A methionine lies on a helical face of thymidylate kinase, with leucines and isoleucines nearby and charged side chains around the edge of the patch. This surface is the target of a helical minibinder of 94 residues.

Target sequence: MKNKGLFIVIDGTDGSGKATQTKIIKDHLLTRKFDVELMDFPQYGSPGAAMVEEYLNGRLGKLEDIDAYQASILFAIDRFSAATKIRRYLSENKIVIANRYTSSNIGHQAGKIQNKTEREKFIKWLLDLEYDILKLPVPDKTILLYLDPAVGQKRVGKKGYRSYLKGKKSDIHEDSIDHLSKAAKAYKEVAVKQEWTIIDADQTIEQVTQDIITVLNDILI

Starting binder sequence: SAKEIEKIEKKLKDGKAYIKELLGDQIDDYKKELKKAKKDDDDDDEIEELEDQLKKIKKLKKQVLKFYDKLIKMLKKERKEADDDDDDDDDDDD

Here is the predicted structure of the unmutated complex.
């Protein structure tokens, strides 16, 4: 009996080890004789991600010039450009593992909206945009690697140590940790509502990997 | 530099053309699905849903292409300003 294609999203707060875990999980599944495709979002270097790249590099204006709705459209279009490829892989009975997906729009863009009622309206709008209007493939499982923002920023700082200069731009650093905290809160809030699987990323790489495998075994037959 | 901005402009123009085609293809697919549903005499709720989805994606396409045009226009302005700079990037050492 051939397995149906499965679409799995691994997302997480900054510094949570998403890229490392997606690679490890792909290799694990290949060893178990599954046919696996990795997708990275944003699709840097592709035409679909062109606007996202310029947005993230600040070339499309200041952060406040592009609100959560506008930014979300840019990221949604990038994912939309990959939708046909994802559907093809799934129709070929492959496991598709996405490093980030619609979940990242929720974490990072909804986190910008402080009023709870407006944030909930935004999230409903976003889900309608990506899944009802754009018809993006719906994940069979979304796994959120959750790391406390303070720990996550410390981990990110260690990786970019030589680019991390001591400066007097405490407002930029404070905005960064403040933004990460708001994103983490939004991630967790939506993960509960959408019944995503939350895995504690403040563990060893091996322990996080085992937690993910345990979750995946529930949906692999 | 003005040359670097020009490369970014080209990347965005190419991206716009690519996304315009993808959204256009999805709109065409909605139109075909709607025409088939009407010909097959499917129920009114399904037809109404397809009409609503078609309306929404057409609106999205307009919005997306306007975003590309706005940002390309903004980059053209920045390129002109970079061309007018004559090495006025002073030593702001400290």
């Amino acid at each position: 009996m051939k397995n149906k294609g499965l679409f799995i999203v691994i997302d997480g707060t900054d510094g949570s080890g998403k890229a490392t875990q997606t690679k490890i999980i792909k290799d694990h599944l290949l060893t178990r004789k599954f046919d696996v495709e990795l997708m990275d979002f944003p699709q840097y270097g592709s035409p679909g991600a062109a606007m996202v790249e310029e947005y993230l590099n600040g070339r499309l204006g200041k952060l406040e010039d592009i609100d959560a709705y506008q930014a979300s459209i840019l990221f949604a279009i990038d994912r939309f450009s990959a939708a046909t490829k994802i559907r093809r892989y799934l129709s070929e009975n492959k496991i598709v593992i996405a490093n980030r997906y619609t979940s990242s729009n929720i974490g990072h863009q909804a986190g910008k909206i402080q009023n709870k009622t407006e944030r909930e309206k935004f999230i409903k709008w976003l889900l309608d945009l990506e899944y009802d209007i754009l018809k993006l493939p719906v994940p069979d499982k979304t796994i959120l690697l959750y790391l406390d923002p303070a720990v996550g920023q410390k981990r990110v700082g260690k990786k970019g140590y030589r680019s991390y200069l001591k400066g007097k731009k405490s407002d930029i650093h404070e905005d960064s940790i403040d933004h990460l905290s708001k994103a983490a809160k939004a991630y967790k809030e939506v993960a509960v509502k959408q019944e995503w699987t939350i895995i504690d990323a403040d563990q060893t790489i091996e322990q996080v990997t085992q937690d993910i495998i345990t979750v995946l075994n529930d949906i692999l037959i | 530099s003005a040359k670097e901005i020009e490369k970014i402009e080209k990347k965005l123009k190419d991206g716009k053309a690519y996304i315009k085609e993808l959204l256009g293809d999805q709109i065409d697919d909605y139109k075909k699905e709607l025409k088939k549903a009407k010909k097959d005499d499917d129920d009114d709720d399904e037809i109404e849903e397809l009409e609503d989805q078609l309306k929404k994606i057409k609106k999205l396409k307009k919005q997306v292409l306007k975003f590309y045009d706005k940002l390309i226009k903004m980059l053209k302005k920045e390129r002109k300003e970079a061309d007018d700079d004559d090495d006025d990037d002073d030593d702001d050492d400290d």

All structures and outcomes here are computed rather than measured, and real binding may differ.

The methionine is target Met51, and in the starting complex it meets binder Leu12, Tyr68 and Leu71. The binder's first helix runs from the target's acidic Glu53 and Glu54 past Ile77 and Phe80 to Ile133. Its second helix returns over target Leu129 and Leu134 toward target Leu60. Each mutant carries a single edit to the running best, which at first is the starting design.

## Binder Ile57 to threonine

Relative to the running best, p.Ile57Thr is predicted to disfavor complex formation. Binder Ile57 rests against target Ile133, which the smaller, more polar threonine only grazes. Binder Gln26 gains a hydrogen bond to the backbone of that same target residue, but this apparently does not repay the lost nonpolar contact. Isoleucine stays.

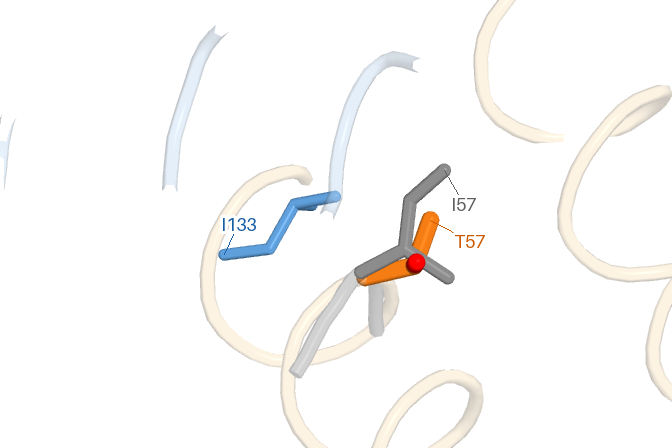
The p.Ile57Thr site beside target Ile133, with the old side chain gray, the new one orange and the target residue blue. Each close-up shows one of several predicted models, with close polar atoms joined by dashes; the description keeps to bonds found in a majority of the models.

## Binder Gly15 to tyrosine

With p.Gly15Tyr, the predicted hold of the binder on the target loosens greatly. Gly15, in the first helix, lies just within reach of target Pro47, and the mutant cannot be placed on the target with confidence. The helix probably passes too close here to admit an aromatic ring, and glycine is retained.

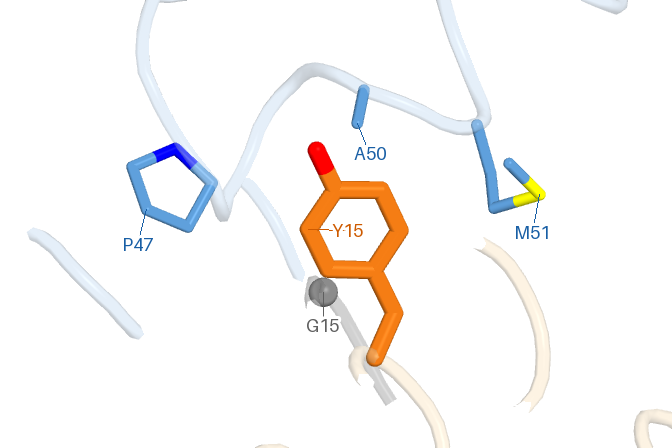
The p.Gly15Tyr site with target Pro47, Ala50 and Met51.

## Binder Glu78 to tryptophan

If p.Glu78Trp is tested, it is expected to come out behind the running best. Glu78, in the second helix, makes glancing contact with target Arg59. Tryptophan skims target Arg59, Leu60 and Gly61 without settling against them, so it may give up a favorable charge near the arginine while burying little surface. The edit is dropped.

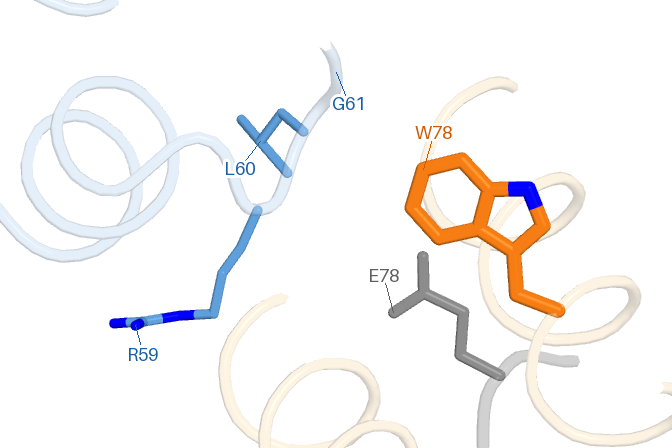
The p.Glu78Trp site with target Arg59, Leu60 and Gly61.

## Binder Glu78 to phenylalanine

The prediction suggests that p.Glu78Phe, placed in the running best, is highly unfavorable to binding. The glutamate near target Arg59 is again removed, and this time no reliable binding arrangement emerges. Both aromatic replacements seem ill suited to this polar edge, although the contacts do not explain why phenylalanine costs so much. Glutamate remains.

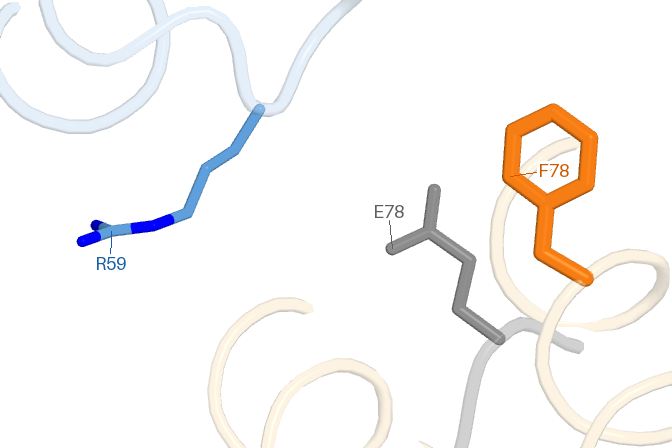
The p.Glu78Phe site with target Arg59.

## Binder Leu60 to arginine

Relative to the running best, p.Leu60Arg is predicted to strongly disfavor complex formation. The binder's Leu60 nestles against target Leu129 and Leu134, whereas the position of the arginine mutant is uncertain. A charged group is costly to strip of water, and these leucines offer it no polar partner, which is the likely difficulty. Leucine is kept.

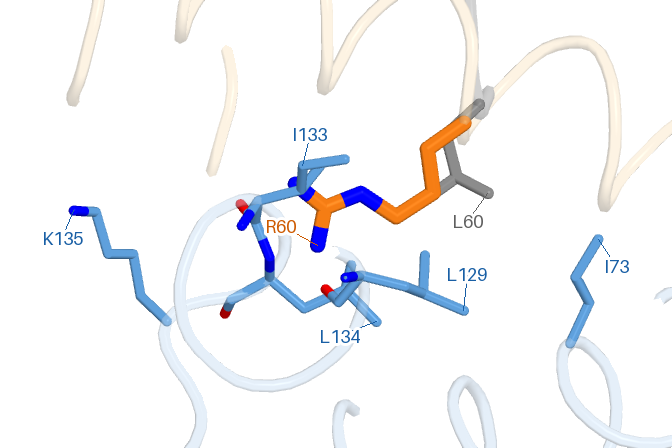
The p.Leu60Arg mutant laid onto the earlier design's pose, with target Ile73, Leu129, Ile133, Leu134 and Lys135.

## Binder Ile19 to glycine

With p.Ile19Gly, the modelled hold on the target loosens. Binder Ile19 lies against target Ile77 in the middle of the patch, and without its side chain the complex is poorly defined. Glycine removes nonpolar surface and also tends to destabilize helices, so either effect could contribute. Isoleucine is retained.

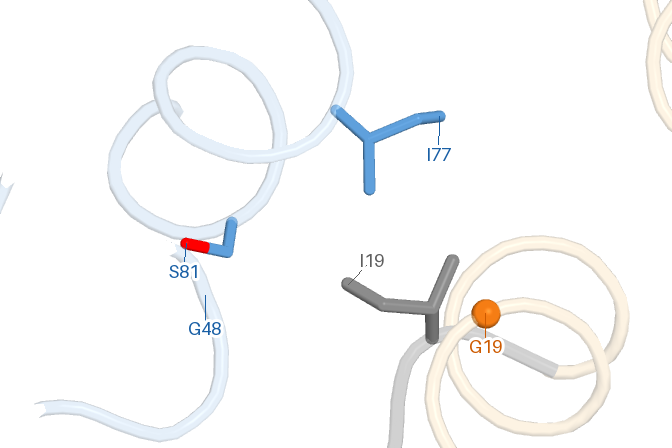
The p.Ile19Gly site with target Gly48, Ile77 and Ser81.

## Binder Lys11 to valine

If tested, p.Lys11Val is expected to fall behind the running best. Binder Lys11 leans on target Ala50 and forms salt bridges with Glu53 and Glu54, while the valine mutant has no dependable placement. A short, uncharged side chain presumably cannot serve this acidic edge, and lysine stays.

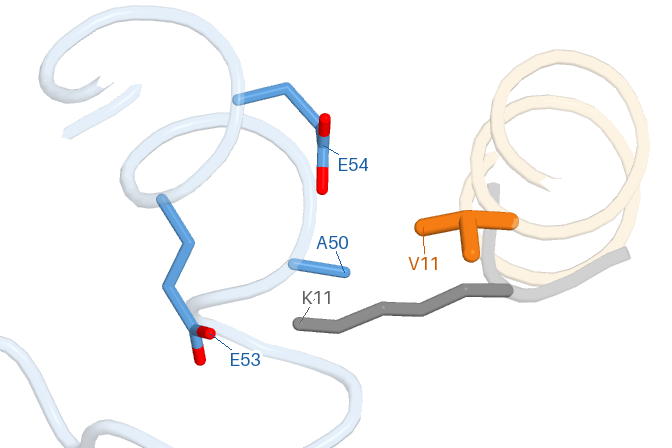
The p.Lys11Val site with target Ala50, Glu53 and Glu54.

## Binder Tyr30 to histidine

It seems from the prediction that p.Tyr30His is favorable to binding. Binder Tyr30 makes a hydrogen bond to the backbone of target Ile133 and lies against Lys135. Histidine preserves the bond but, in this structure, gives up that packing. Elsewhere, binder Gln53 gains a hydrogen bond to target Lys135, and binder Phe67 meets target Met51. The smaller ring may leave the lysine freer to find a polar partner. This mutant becomes the running best.

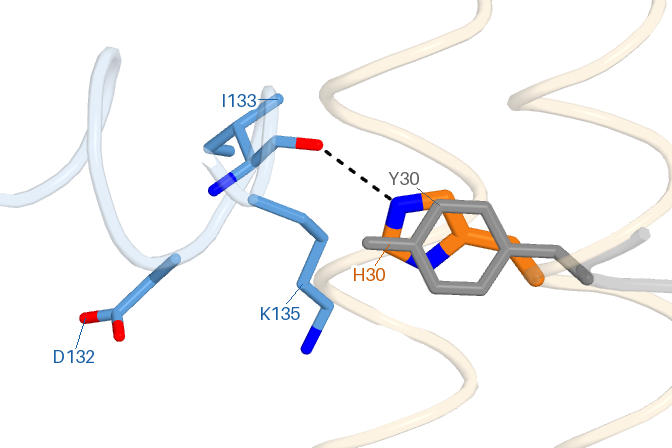
The p.Tyr30His site with target Asp132, Ile133 and Lys135.

## Binder Leu75 to methionine

Relative to the running best, which now carries His30, p.Leu75Met is predicted to strongly disfavor complex formation. Either side chain contacts target Leu60, and the differences lie farther away. Binder Ile8 parts from target Glu54, binder Leu12 from target Ala50, and binder Lys11 loses its salt bridge to Glu53.

In exchange, binder Lys11 and Tyr18 gain packing with target Glu54 and Ser81 respectively, and binder Lys56 pairs with target Asp132. This suggests a shift in how the binder sits, although the local contact does not explain so large a penalty. Leucine remains.

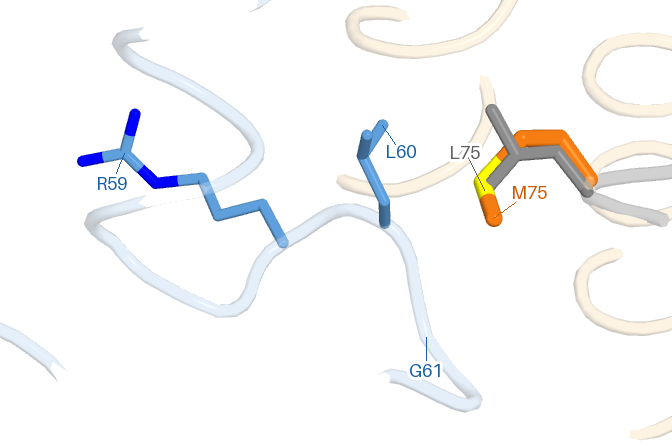
The p.Leu75Met site, with the old binder laid onto the new pose beside target Arg59, Leu60 and Gly61.

## Binder Leu22 to methionine

With p.Leu22Met, the binder's computed hold loosens. Methionine touches target Phe80 and Ser81 just as leucine does, and binder Lys11 gains contact with target Ala50. These contacts leave the decline unexplained, though ordering a more flexible side chain may carry a cost. The edit is not kept.

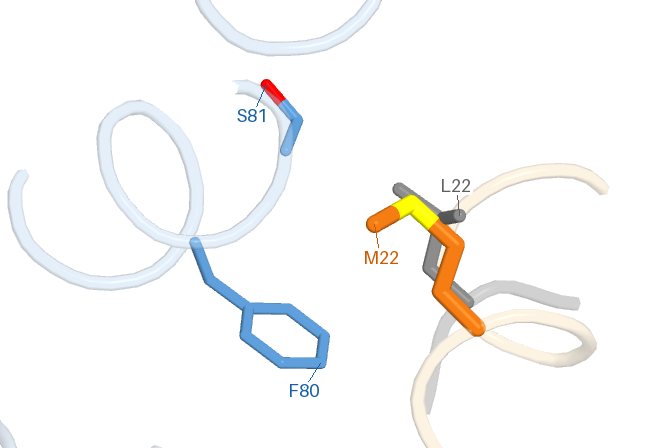
The p.Leu22Met site with target Phe80 and Ser81.

## Binder Leu23 to valine

If p.Leu23Val is tested, it is expected to finish far behind the running best. Binder Leu23 spans target Ile77 and Phe80, but valine reaches only Phe80. The hydrogen bond from binder Gln53 to target Lys135 also disappears. Valine is a carbon shorter and probably leaves a gap in the nonpolar center, so leucine stays.

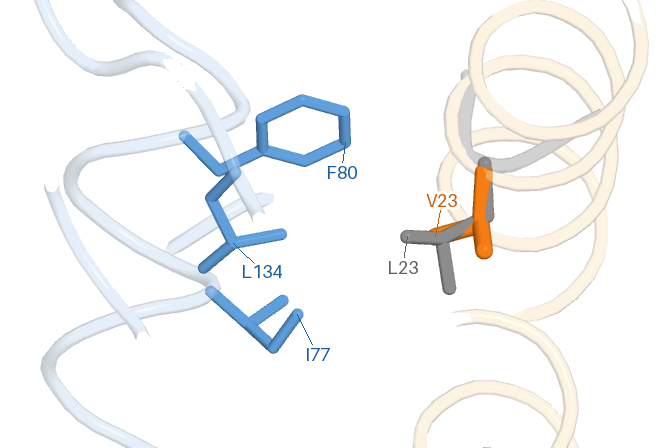
The p.Leu23Val site with target Ile77, Phe80 and Leu134.

## Binder Leu12 to isoleucine

Placed in the running best, p.Leu12Ile appears highly unfavorable to predicted binding. Binder Leu12 covers target Ala50 and Met51, whereas its isomer keeps only Met51. Binder Lys11 loses its salt bridge to target Glu53 and approaches the like charge of Arg59, and binder Leu23 leaves target Ile77.

The hydrogen bond to the backbone of target Ile133 passes from binder His30 to Gln26, and binder Tyr18 gains contact with target Ser81. Moving the branch point nearer the backbone seems to disturb the seating of the whole first helix. Leucine is retained.

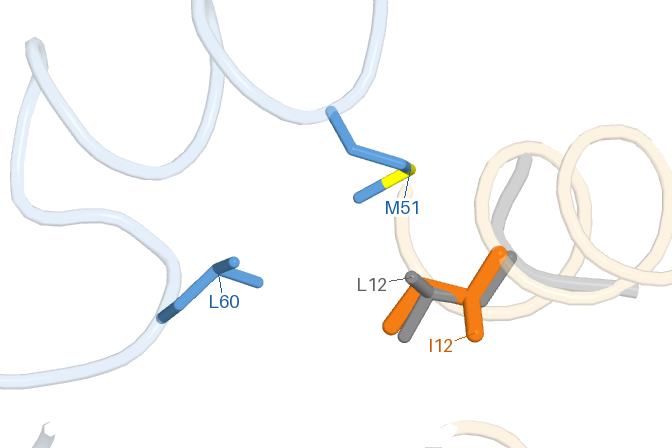
The p.Leu12Ile site, with the old binder laid onto the new pose beside target Met51 and Leu60.

## Binder Leu71 to tyrosine

Relative to the running best, p.Leu71Tyr is predicted to favor complex formation. Binder Leu71 contacts target Met51 and Leu60. Tyrosine keeps both, extends to target Glu54, Arg59 and Leu63, and forms a hydrogen bond with Glu54. Binder Phe67 also comes to rest on target Leu60. A ring with a polar tip plausibly suits this boundary between nonpolar and charged surface. The edit joins His30 in the running best.

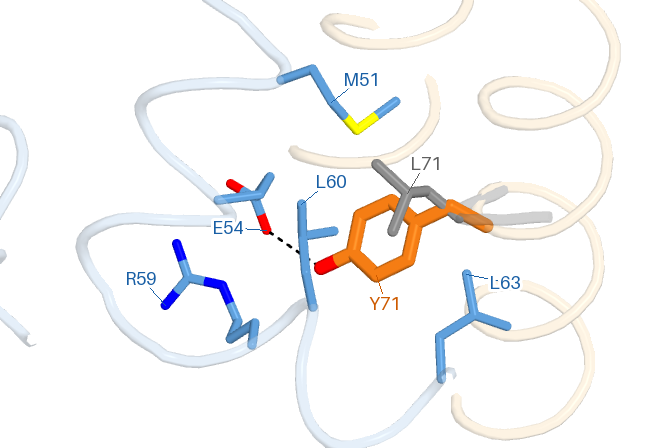
The p.Leu71Tyr site with target Met51, Glu54, Arg59, Leu60 and Leu63.

## Binder Tyr68 to phenylalanine

With p.Tyr68Phe, the predicted hold on the target slackens. The ring still meets target Met51, but target Glu54 loses its packing with binder Leu12 and its hydrogen bond with binder Tyr71, while gaining a salt bridge to binder Lys11. Binder Phe67 also leaves target Leu60. The hydroxyl may help indirectly to position its neighbors, and tyrosine is kept.

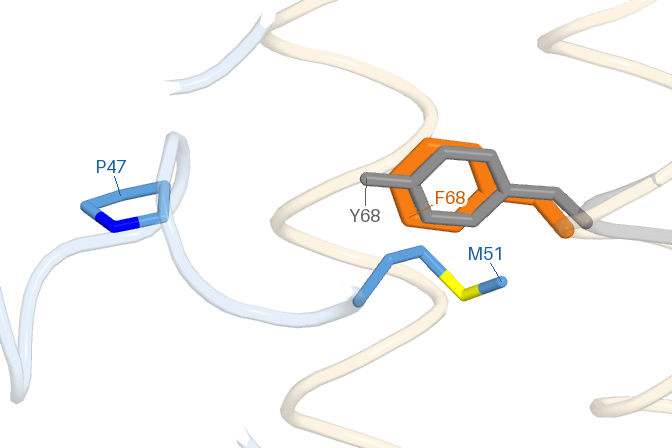
The p.Tyr68Phe site with target Pro47 and Met51.

## Binder Tyr18 to histidine

If tested, p.Tyr18His is expected to come out about level with the running best. Binder Tyr18 rests on target Pro47, whereas histidine merely brushes Ser81, and the bond between binder Gln53 and target Lys135 is lost. Neither lost contact appears essential in this setting. The running best keeps tyrosine.

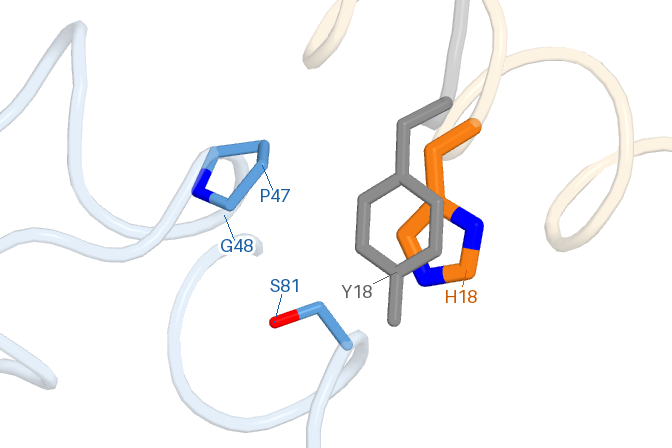
The p.Tyr18His site with target Pro47, Gly48 and Ser81.

## Binder Lys11 to arginine

It seems that p.Lys11Arg is largely inconsequential for modelled binding. Arginine preserves the contact with target Ala50 and the salt bridge to Glu53, and adds hydrogen bonds to the backbone of target Gly45 and Ser46. Taken with the valine mutant, this suggests that length and positive charge matter more than extra bonds, which must compete with water. Lysine stays.

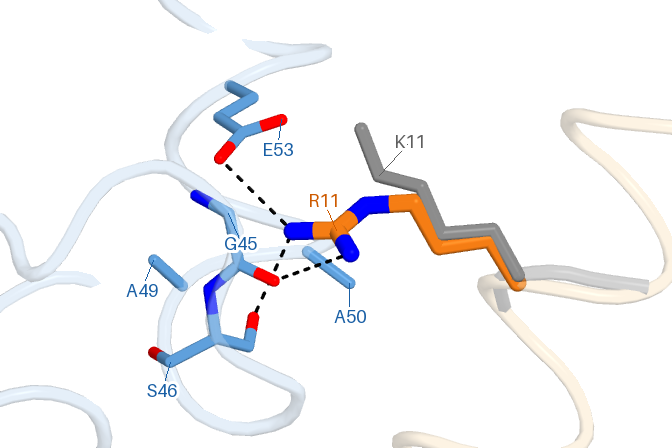
The p.Lys11Arg site with target Gly45, Ser46, Ala50 and Glu53.

## Binder Phe67 to methionine

Relative to the running best, p.Phe67Met is predicted to leave complex formation essentially unaffected. Binder Phe67 lies among target Met51, Leu60, Leu63, Ile66 and Leu74, while methionine contacts Gln70 and Leu74. A new salt bridge from binder Lys11 to target Glu54, and packing of binder Gln63 against target Ile73, may offset the narrower footprint. Phenylalanine remains.

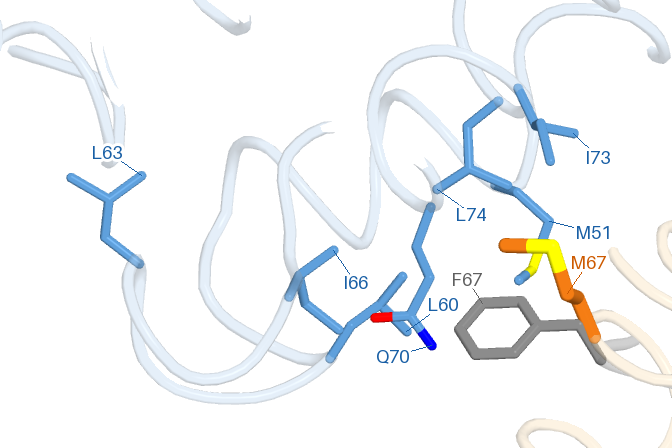
The p.Phe67Met site with target Met51, Leu60, Leu63, Ile66, Gln70 and Leu74.

## Binder Tyr71 to histidine

With p.Tyr71His, the computed hold is about the same. Histidine no longer reaches target Leu63, but keeps Met51, Glu54, Arg59 and Leu60, including the hydrogen bond to Glu54. Binder Phe67 trades target Leu60 for Gln70, and binder Gln53 loses its bond to target Lys135. Either ring seems able to combine packing with hydrogen bonding, which the original leucine side chain cannot do. Tyrosine is retained.

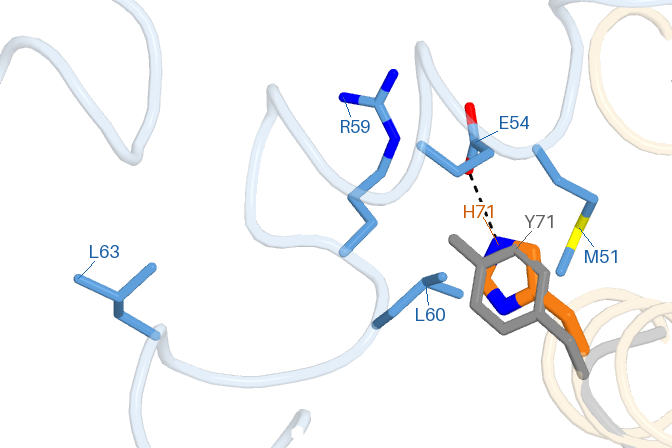
The p.Tyr71His site with target Met51, Glu54, Arg59, Leu60 and Leu63.

## The final design and the target's preferences

The best design overall is p.Tyr30His + p.Leu71Tyr. Its interface is modelled with confidence, and it is predicted to bind far better than the starting design.

Final binder sequence: SAKEIEKIEKKLKDGKAYIKELLGDQIDDHKKELKKAKKDDDDDDEIEELEDQLKKIKKLKKQVLKFYDKYIKMLKKERKEADDDDDDDDDDDD

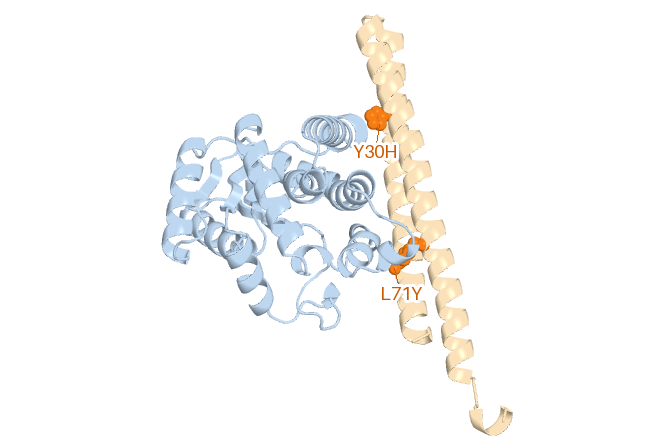
The whole final complex, with the target pale blue, the binder pale orange and the side chains of p.Tyr30His + p.Leu71Tyr as orange spheres.

The predictions favor a closely fitted nonpolar center. Binder Leu12 covers target Met51, binder Ile19, Leu22 and Leu23 cover the surface around target Ile77 and Phe80, and binder Ile57 and Leu60 meet the group of target Leu129, Ile133 and Leu134. Shape appears to matter as well as hydrophobicity, since conservative replacements of leucine at binder positions 12, 22, 23 and 75 all lose ground.

Around this center they favor polar groups of suitable reach. Binder position 11 takes lysine or arginine facing target Glu53, position 30 takes histidine at the backbone of target Ile133, and position 71 takes tyrosine or histidine bonded to target Glu54. Tyrosine is preferred to phenylalanine at binder position 68, while position 18 tolerates histidine and position 67 methionine.

The changes to avoid in the binder, on these predictions, are a bulky ring in place of Gly15, a charged arginine in place of Leu60, an aromatic residue in place of Glu78, and shorter side chains at positions 11, 19, 23 and 57.